A binder for this site must cover nonpolar side chains that lie among charged ones, on a surface built from helix, strand and loop. Covering the former sheds water favorably, whereas burying a charge is costly unless it finds a partner. The target is a putative Se/S carrier protein-like domain-containing protein from Aminipila, possibly a single domain of it, and the binder is a nanobody. All structures here are models, and every gain or loss in binding is a computed prediction that no experiment has checked.

Target sequence: MRKKVVKLIITFADTEQAIACEKKCQEAGIGERLIPVPGQISAGCGLAWKSDVHQKEKIKAFFDKNQVQYEELYEVYLFERCANNEM

Starting nanobody: QVQLVESGGGLVQPGGSLRLSCAASGITSSIRIMGWYRQAPGKQRELVARSYNERITYYADSVKGRFTISRDNDKSTVYLQMNSLKPEDTAVYYCNIVEFFDGGTEEDESWGQGTQVTVSS

Computed backbone of the complex, before any changes:
Amino acid sequence: MRKKVVKLIITFADTEQAIACEKKCQEAGIGERLIPVPGQISAGCGLAWKSDVHQKEKIKAFFDKNQVQYEELYEVYLFERCANNEM
Amino acid sequence: QVQLVESGGGLVQPGGSLRLSCAASGITSSIRIMGWYRQAPGKQRELVARSYNERITYYADSVKGRFTISRDNDKSTVYLQMNSLKPEDTAVYYCNIVEFFDGGTEEDESWGQGTQVTVSS
Repeated sequence: MRKKVVKLIITFADTEQAIACEKKCQEAGIGERLIPVPGQISAGCGLAWKSDVHQKEKIKAFFDKNQVQYEELYEVYLFERCANNEM
Repeated sequence: QVQLVESGGGLVQPGGSLRLSCAASGITSSIRIMGWYRQAPGKQRELVARSYNERITYYADSVKGRFTISRDNDKSTVYLQMNSLKPEDTAVYYCNIVEFFDGGTEEDESWGQGTQVTVSS
């Protein structure tokens, strides 16, 4: 069973920004991974950083402190598979 | 379902070369992020190389210029050409593929069981 969850999606003006974001965030344990931009979003370079929506303020602070360049933040619904015991 | 089988590992002398292959079965999406990770004894698993698409790749600094990731979408296979191997490259190497569906709103991540690479004089 899949459940609809809200995720924080960060877009970038170009691919270099996206890869730099991934490198810095992975080293710091921030967010999840780069994904293709969801079809709900018609912006950016084609790659986006996916993260937990509840970490929005932490991520924004990290981006400011570490000079992570990005285009825009979106909160979008995506599907994730449920663990059996969550139902 | 998706199964990933790595091959091409082995024992090699410093300065040598190996070519790892990851054969995937059950892949149904044409939009995939594919990569190689490695884990040495007592260390955390680390990203070695990743192919986001046919044009965009990432390499860890420790392997840049020596390793090359490539993909064959027709055969659902990802490769890692490893040249100028060093003892610090010794690790179990894992294949990783993430498939994306429905414009990227759905994803499915798969891992292989790993192949050992040992670089020793």

Residues are numbered sequentially along each chain, not by an antibody scheme. The starting nanobody has no reliably modelled position on the target.

## Design 1: Tyr52Leu

The change replaces an aromatic residue in the binder's CDR2, whose contacts are still undefined, with a branched aliphatic one. It is disfavored by the calculation. The nanobody remains unplaced, so no contact explains the loss.

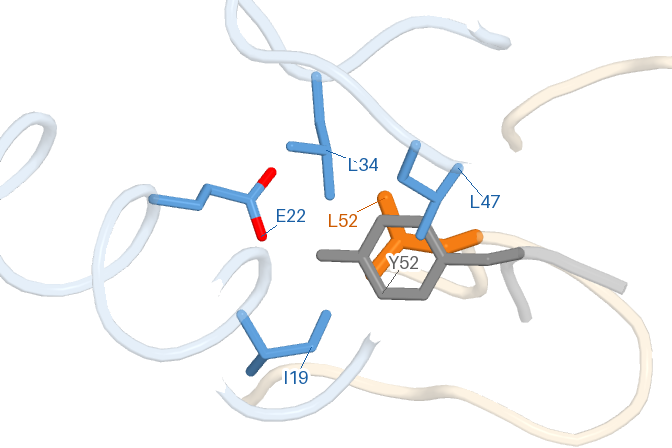
Tyr52Leu near target Ile19, Glu22, Leu34 and Leu47, with the old side chain gray, the new one orange and target residues blue. Dashes in these pictures mark polar contacts in a single prediction; only those that persist from model to model count as bonds in the text.

## Design 2: Tyr52Ser

Serine keeps a hydroxyl at the same CDR2 position but removes the ring. This is predicted to diminish binding, again without a dependable pose. A hydroxyl on a short side chain seems no substitute for tyrosine.

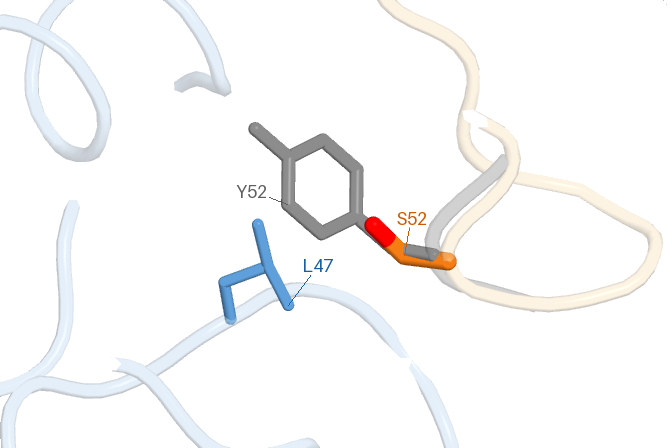
Tyr52Ser near target Leu47, with the old binder laid onto the new pose.

## Design 3: Ile31Leu

In CDR1, an isoleucine with no assignable contacts becomes its isomer. Predicted binding is essentially unchanged. Leu31 makes no lasting contact with the target, and the starting sequence is kept.

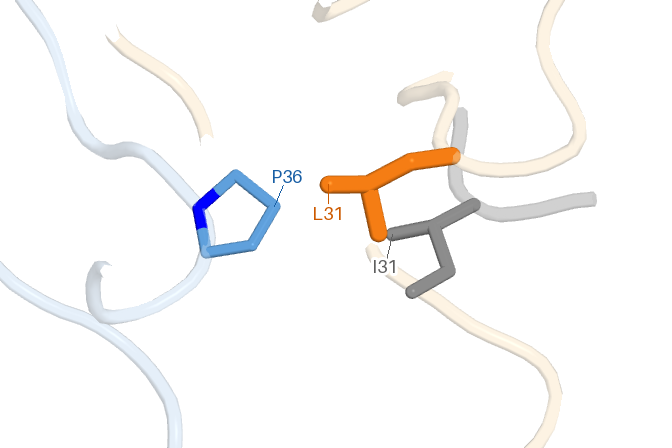
Ile31Leu beside target Pro36.

## Design 4: Tyr58Arg

Another CDR2 tyrosine without defined partners gives way to a long, positively charged side chain. The calculation favors this change, and it becomes the best design so far.

The nanobody now has a credible pose. Arg58 lies against the target's helical Ile19, Glu22 and Lys23, forming a salt bridge with Glu22 and a hydrogen bond to Gln26. Arginine probably suits this helix because its hydrocarbon stem can cover nonpolar surface while its tip pairs with the acid.

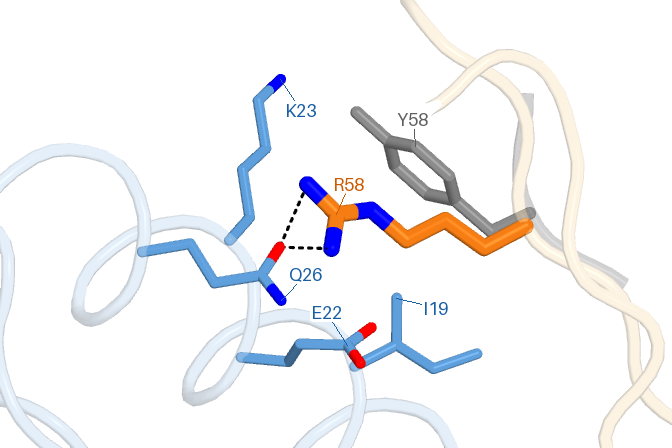
Tyr58Arg with target Ile19, Glu22, Lys23 and Gln26.

## Design 5: Tyr52Ile

With Arg58 in place, the binder's Tyr52 hydrogen-bonds to target Glu22 and rests against Glu22, Leu34 and Leu47. Isoleucine here is predicted to diminish binding sharply. The model no longer settles on a pose, plausibly because isoleucine offers neither the broad ring nor the hydrogen bond.

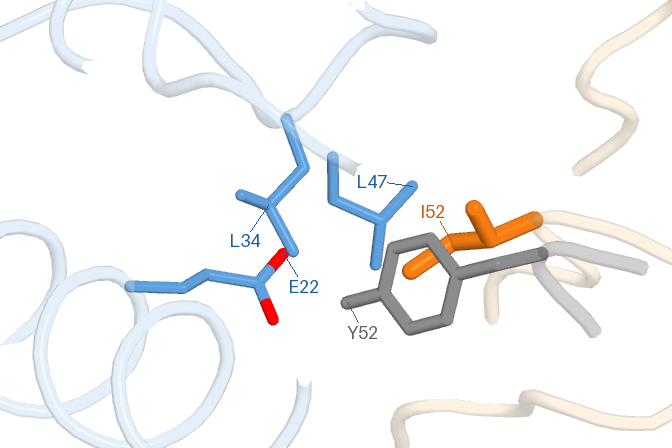
Tyr52Ile with target Glu22, Leu34 and Leu47.

## Design 6: Ile31Asn/Tyr52His/Asp108Glu

In the best design so far, Ile31 grazes target Pro36, Tyr52 joins Glu22 to the two leucines, and Asp108 in CDR3 forms a salt bridge with target Arg81. Changing all three is strongly disfavored by the calculation, and the pose becomes uncertain. Losing Tyr52 is a plausible cause, but this design cannot separate the changes.

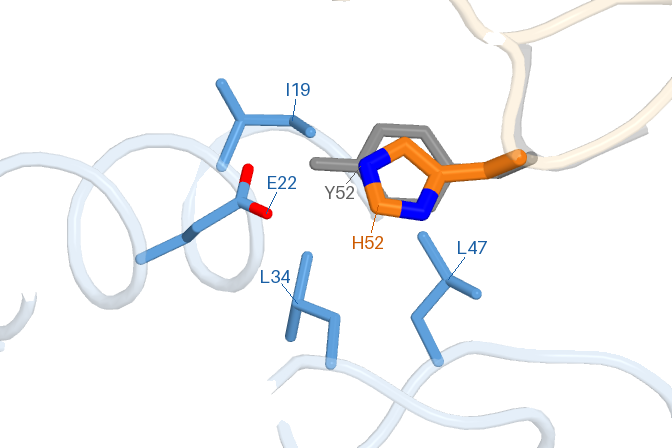
Tyr52His with target Ile19, Glu22, Leu34 and Leu47.

## Design 7: Tyr52Phe

Phenylalanine retains the ring that lies on target Leu34 and Leu47 and lacks only the hydroxyl that bonds to Glu22. Predicted binding falls, though less than with isoleucine, and no reliable pose emerges. The comparison suggests that ring and hydroxyl both contribute.

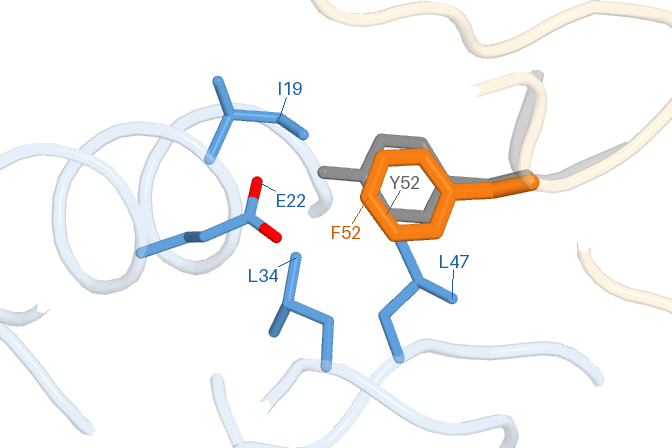
Tyr52Phe with target Ile19, Glu22, Leu34 and Leu47.

## Design 8: Asp108Glu

The CDR3 acid that lies against target Arg81 and pairs with its charge grows by one methylene. The calculation is indifferent, and Asp108 stays. Glu108 preserves both interactions, so either length appears to serve. Elsewhere, binder Tyr52 gains contact with target Ile19, while binder Ile56 leaves Leu47.

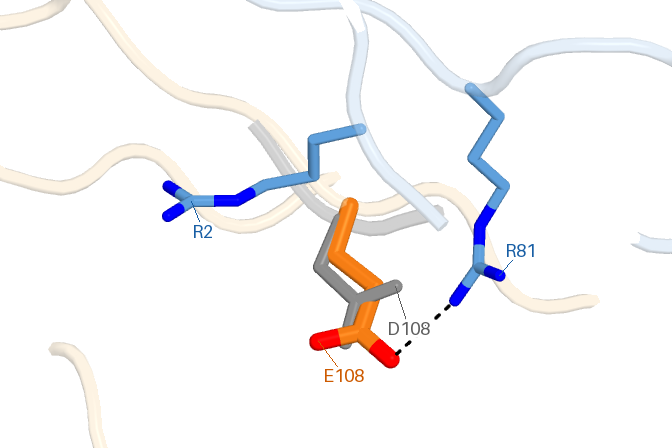
Asp108Glu with target Arg2 and Arg81.

## Design 9: Tyr52Phe/Gly103Asp/Glu109Tyr

Phenylalanine at 52 is combined with two CDR3 changes: Gly103 shares a backbone hydrogen bond with target Gly39, and Glu109 forms a salt bridge with target Arg33. The set is predicted to diminish binding greatly and yields no trustworthy pose. The loss exceeds that of Tyr52Phe alone, suggesting an added cost from one or both CDR3 changes.

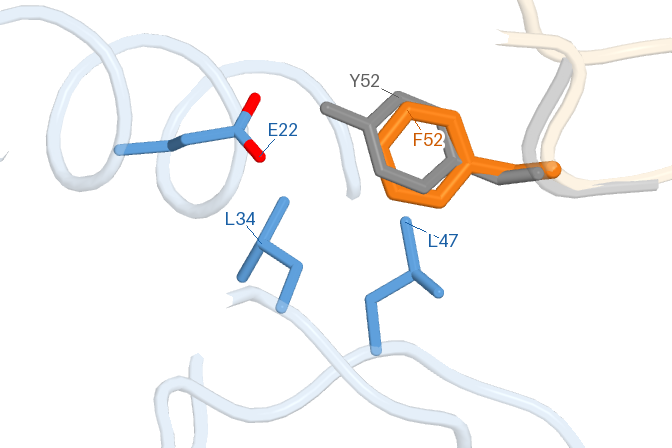
Tyr52Phe with target Glu22, Leu34 and Leu47, the variant laid onto the earlier design's pose.

## Design 10: Thr57Asn/Val98Ile/Gly103Ala

Thr57 in CDR2 only brushes target Ile19, Val98 in CDR3 only brushes target Arg33, and Gly103 bonds to the Gly39 backbone. The three changes together are disfavored by the calculation.

Asn57 remains marginal, Ile98 packs against target Arg33, and Ala103 keeps the backbone bond. A salt bridge between binder Asp61 and target Lys23 disappears, but the contacts do not identify a responsible change.

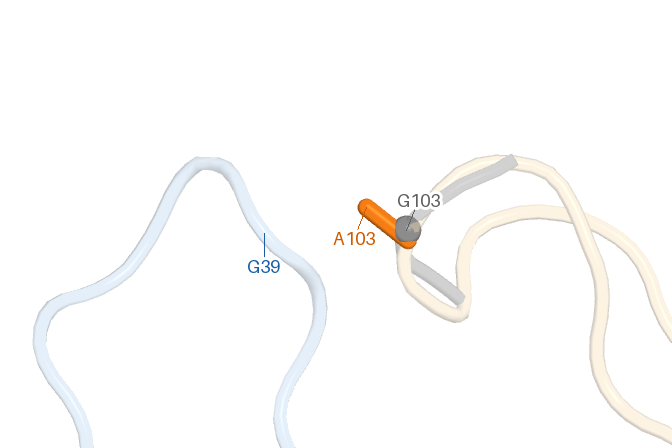
Gly103Ala beside target Gly39.

## Design 11: Glu107Ser

Glu107 in CDR3 forms salt bridges with both Arg33 and Lys50 on the target's strands. Serine is predicted to diminish binding. Ser107 makes a backbone hydrogen bond with target Phe79, which apparently cannot compensate for two lost charge pairs.

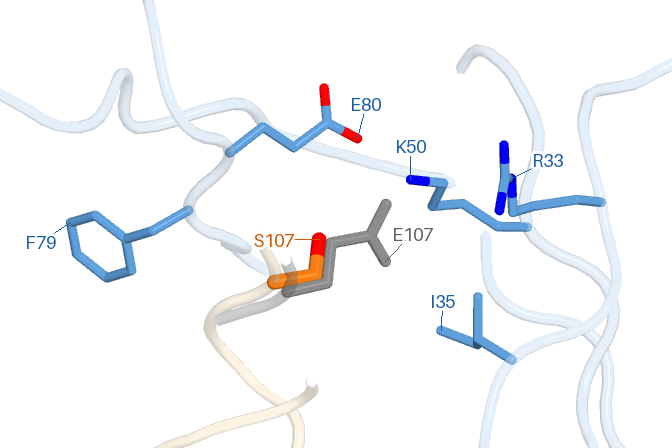
Glu107Ser with target Arg33, Ile35, Lys50, Phe79 and Glu80.

## Design 12: Tyr52Leu

Leucine is now tested in the Arg58 background, where Tyr52 touches target Glu22, Leu34 and Leu47. The calculation disfavors it heavily, and the nanobody loses its defined placement. As with isoleucine, hydrophobicity alone seems insufficient.

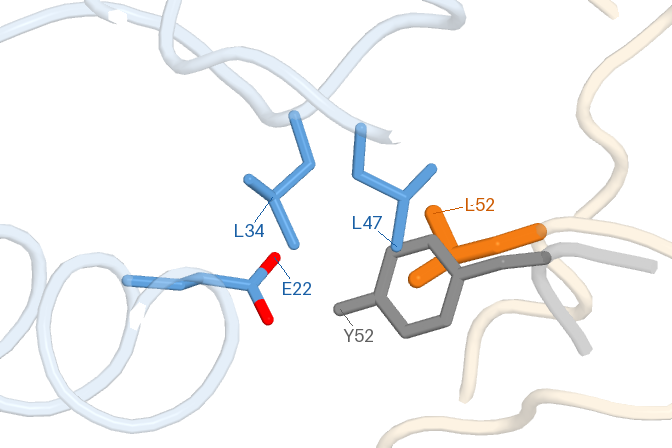
Tyr52Leu with target Glu22, Leu34 and Leu47.

## Design 13: Tyr52Trp/Phe100Tyr/Glu106Asp

Tryptophan enlarges the ring facing target Glu22 and the leucines. In CDR3, Phe100 covers target Ile35 and Pro36, while Glu106 lies on Arg2 and Phe79 and pairs with the Arg2 charge. A large drop in binding is predicted for the three changes, with no convincing pose. Each conserves chemical class while altering shape or reach, and their individual costs are unknown.

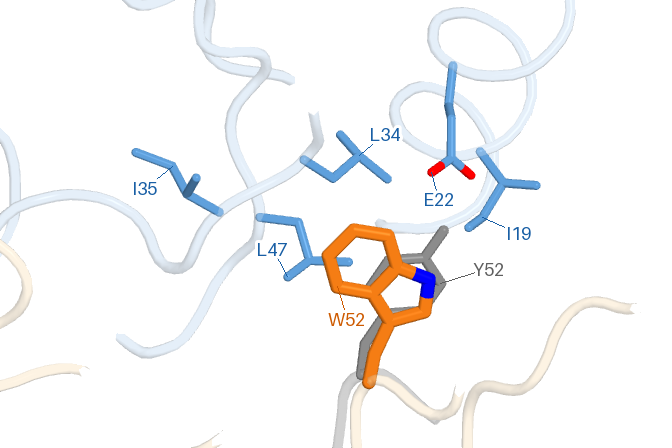
Tyr52Trp with target Ile19, Glu22, Leu34, Ile35 and Leu47.

## Design 14: Gly104Tyr

Gly104 in CDR3 makes only glancing contact with target Pro38 and Leu78. Installing tyrosine is predicted to boost binding substantially, and the result is now the best design so far.

Tyr104 packs against target Arg2, Phe79 and Arg81 and hydrogen-bonds to Arg2. A ring can lie against both aromatic and guanidinium groups, so it probably covers surface that glycine left unused. The interface also shifts. Binder Asp102 bonds to the target's Gly39 backbone in place of Gly103, and binder Tyr52 and Val98 settle onto target Ile19 and Arg33, respectively. Binder Asp61 loses its bridge to Lys23, and Glu106 its packing on Arg2.

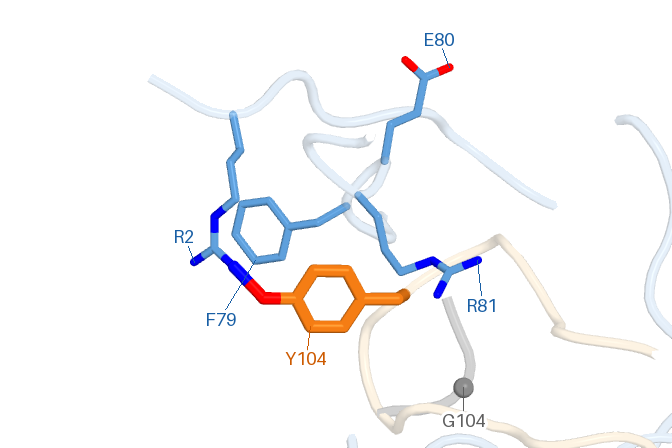
Gly104Tyr with target Arg2, Phe79, Glu80 and Arg81, the old binder laid onto the new pose.

## Design 15: Thr105Asp

Thr105 in CDR3 contacts target Val5, Leu78 and Glu80, and makes backbone hydrogen bonds involving Lys50 and Phe79. Aspartate leaves predicted binding about level and is not adopted here. Asp105 keeps the Phe79 bond and forms salt bridges with target Lys7 and Lys50, a gain perhaps offset by the cost of desolvating a carboxylate beside Val5 and Leu78.

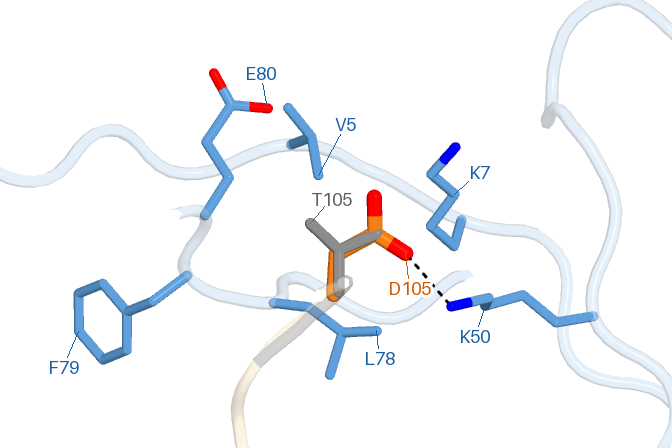
Thr105Asp with target Val5, Lys7, Lys50, Leu78, Phe79 and Glu80.

## Design 16: Arg55Tyr

Arg55 in CDR2 has no persistent partner on the target. The calculation neither favors nor disfavors tyrosine, so arginine remains. Tyr55 likewise makes no stable contact, which probably explains the tolerance, although binder Phe101 now reaches target Arg81.

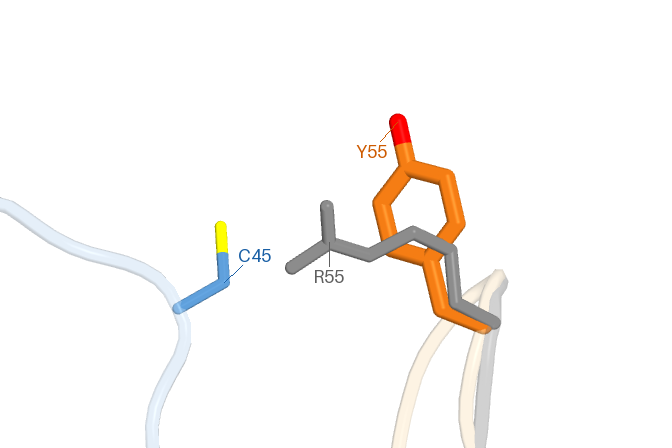
Arg55Tyr near target Cys45.

## Design 17: Asp102Ser

Asp102 in CDR3 hydrogen-bonds to the backbone of Gly39 in a target loop. Serine is predicted to diminish binding markedly. Ser102 holds no lasting contact, and new packing of binder Phe101 on target Arg81 does not make up the loss. The longer, charged aspartate may be needed to reach the backbone and secure this part of CDR3.

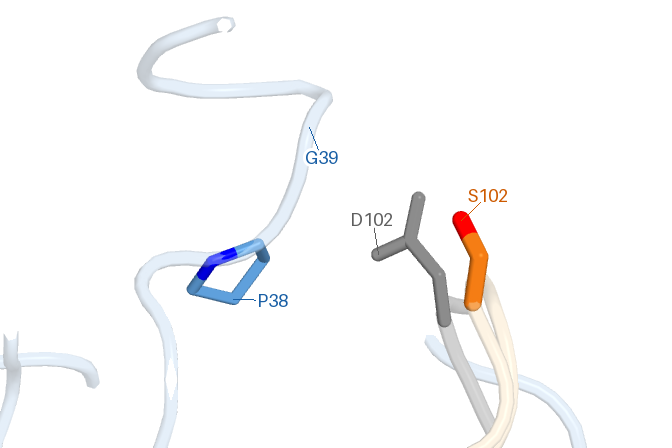
Asp102Ser with target Pro38 and Gly39.

## Design 18: Ile33Arg/Val98Ile/Thr105Asp

The binder's Ile33 in CDR1 lightly touches target Leu34, Ile35 and Pro36. Val98 rests on target Arg33, and Thr105 on Val5, Leu78 and Glu80. The combination is favored by the calculation and is carried forward.

Asp105 again pairs with target Lys7 and Lys50, though it sits near the like-charged Glu32. The binder's new Arg33 approaches the target's own Arg33, which Ile98 only grazes. Binder Glu107 gains packing on that target arginine, while Glu109 loses its bridge to it. Binder Arg58 gives up its bond to Gln26 and lies near the charge of Lys23, and Glu106 leaves Glu80. These mixed contacts do not explain the gain. Since Thr105Asp alone was neutral, the other changes probably contribute, but neither is isolated.

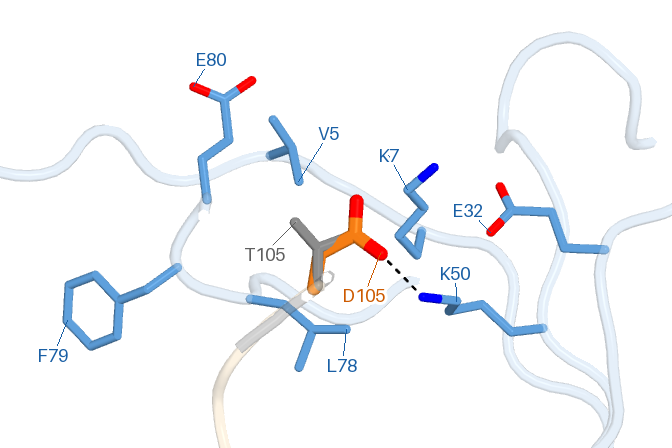
Thr105Asp with target Val5, Lys7, Glu32, Lys50, Leu78, Phe79 and Glu80.

## What the predictions favor

The best design overall is design 18, carrying Ile33Arg/Tyr58Arg/Val98Ile/Gly104Tyr/Thr105Asp. Its interface is modelled with confidence, and it is predicted to bind far better than the starting nanobody.

Final nanobody: QVQLVESGGGLVQPGGSLRLSCAASGITSSIRRMGWYRQAPGKQRELVARSYNERITRYADSVKGRFTISRDNDKSTVYLQMNSLKPEDTAVYYCNIIEFFDGYDEEDESWGQGTQVTVSS

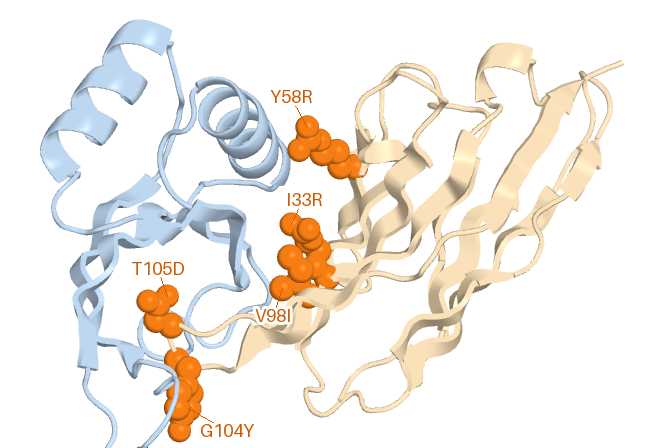
The final complex, with the target pale blue, the binder pale orange and side chains that differ from the start as orange spheres.

At the target's helix, the predictions favor CDR2 side chains that combine packing with a polar partner for Glu22. Arginine does this at binder position 58, and tyrosine at 52 also covers target Ile19, Leu34 and Leu47. Binder Arg50 adds another salt bridge to Glu22, while Ile56 packs on target Thr15 and Leu47, and Phe100 on Ile35 and Pro36, though none of these three was tested alone.

In CDR3, the predictions favor tyrosine at 104 against target Arg2 and Phe79, aspartate at 102 for the Gly39 backbone, and glutamate at 107 between target Arg33 and Lys50. Acids at 105, 106 and 108 meet further basic residues, but threonine alone does as well at 105, and either acid serves at 108. Positions 31 and 55 tolerate the single changes tested there. The changes to avoid are replacing Tyr52, even with phenylalanine, and trading the carboxylate at 102 or 107 for serine.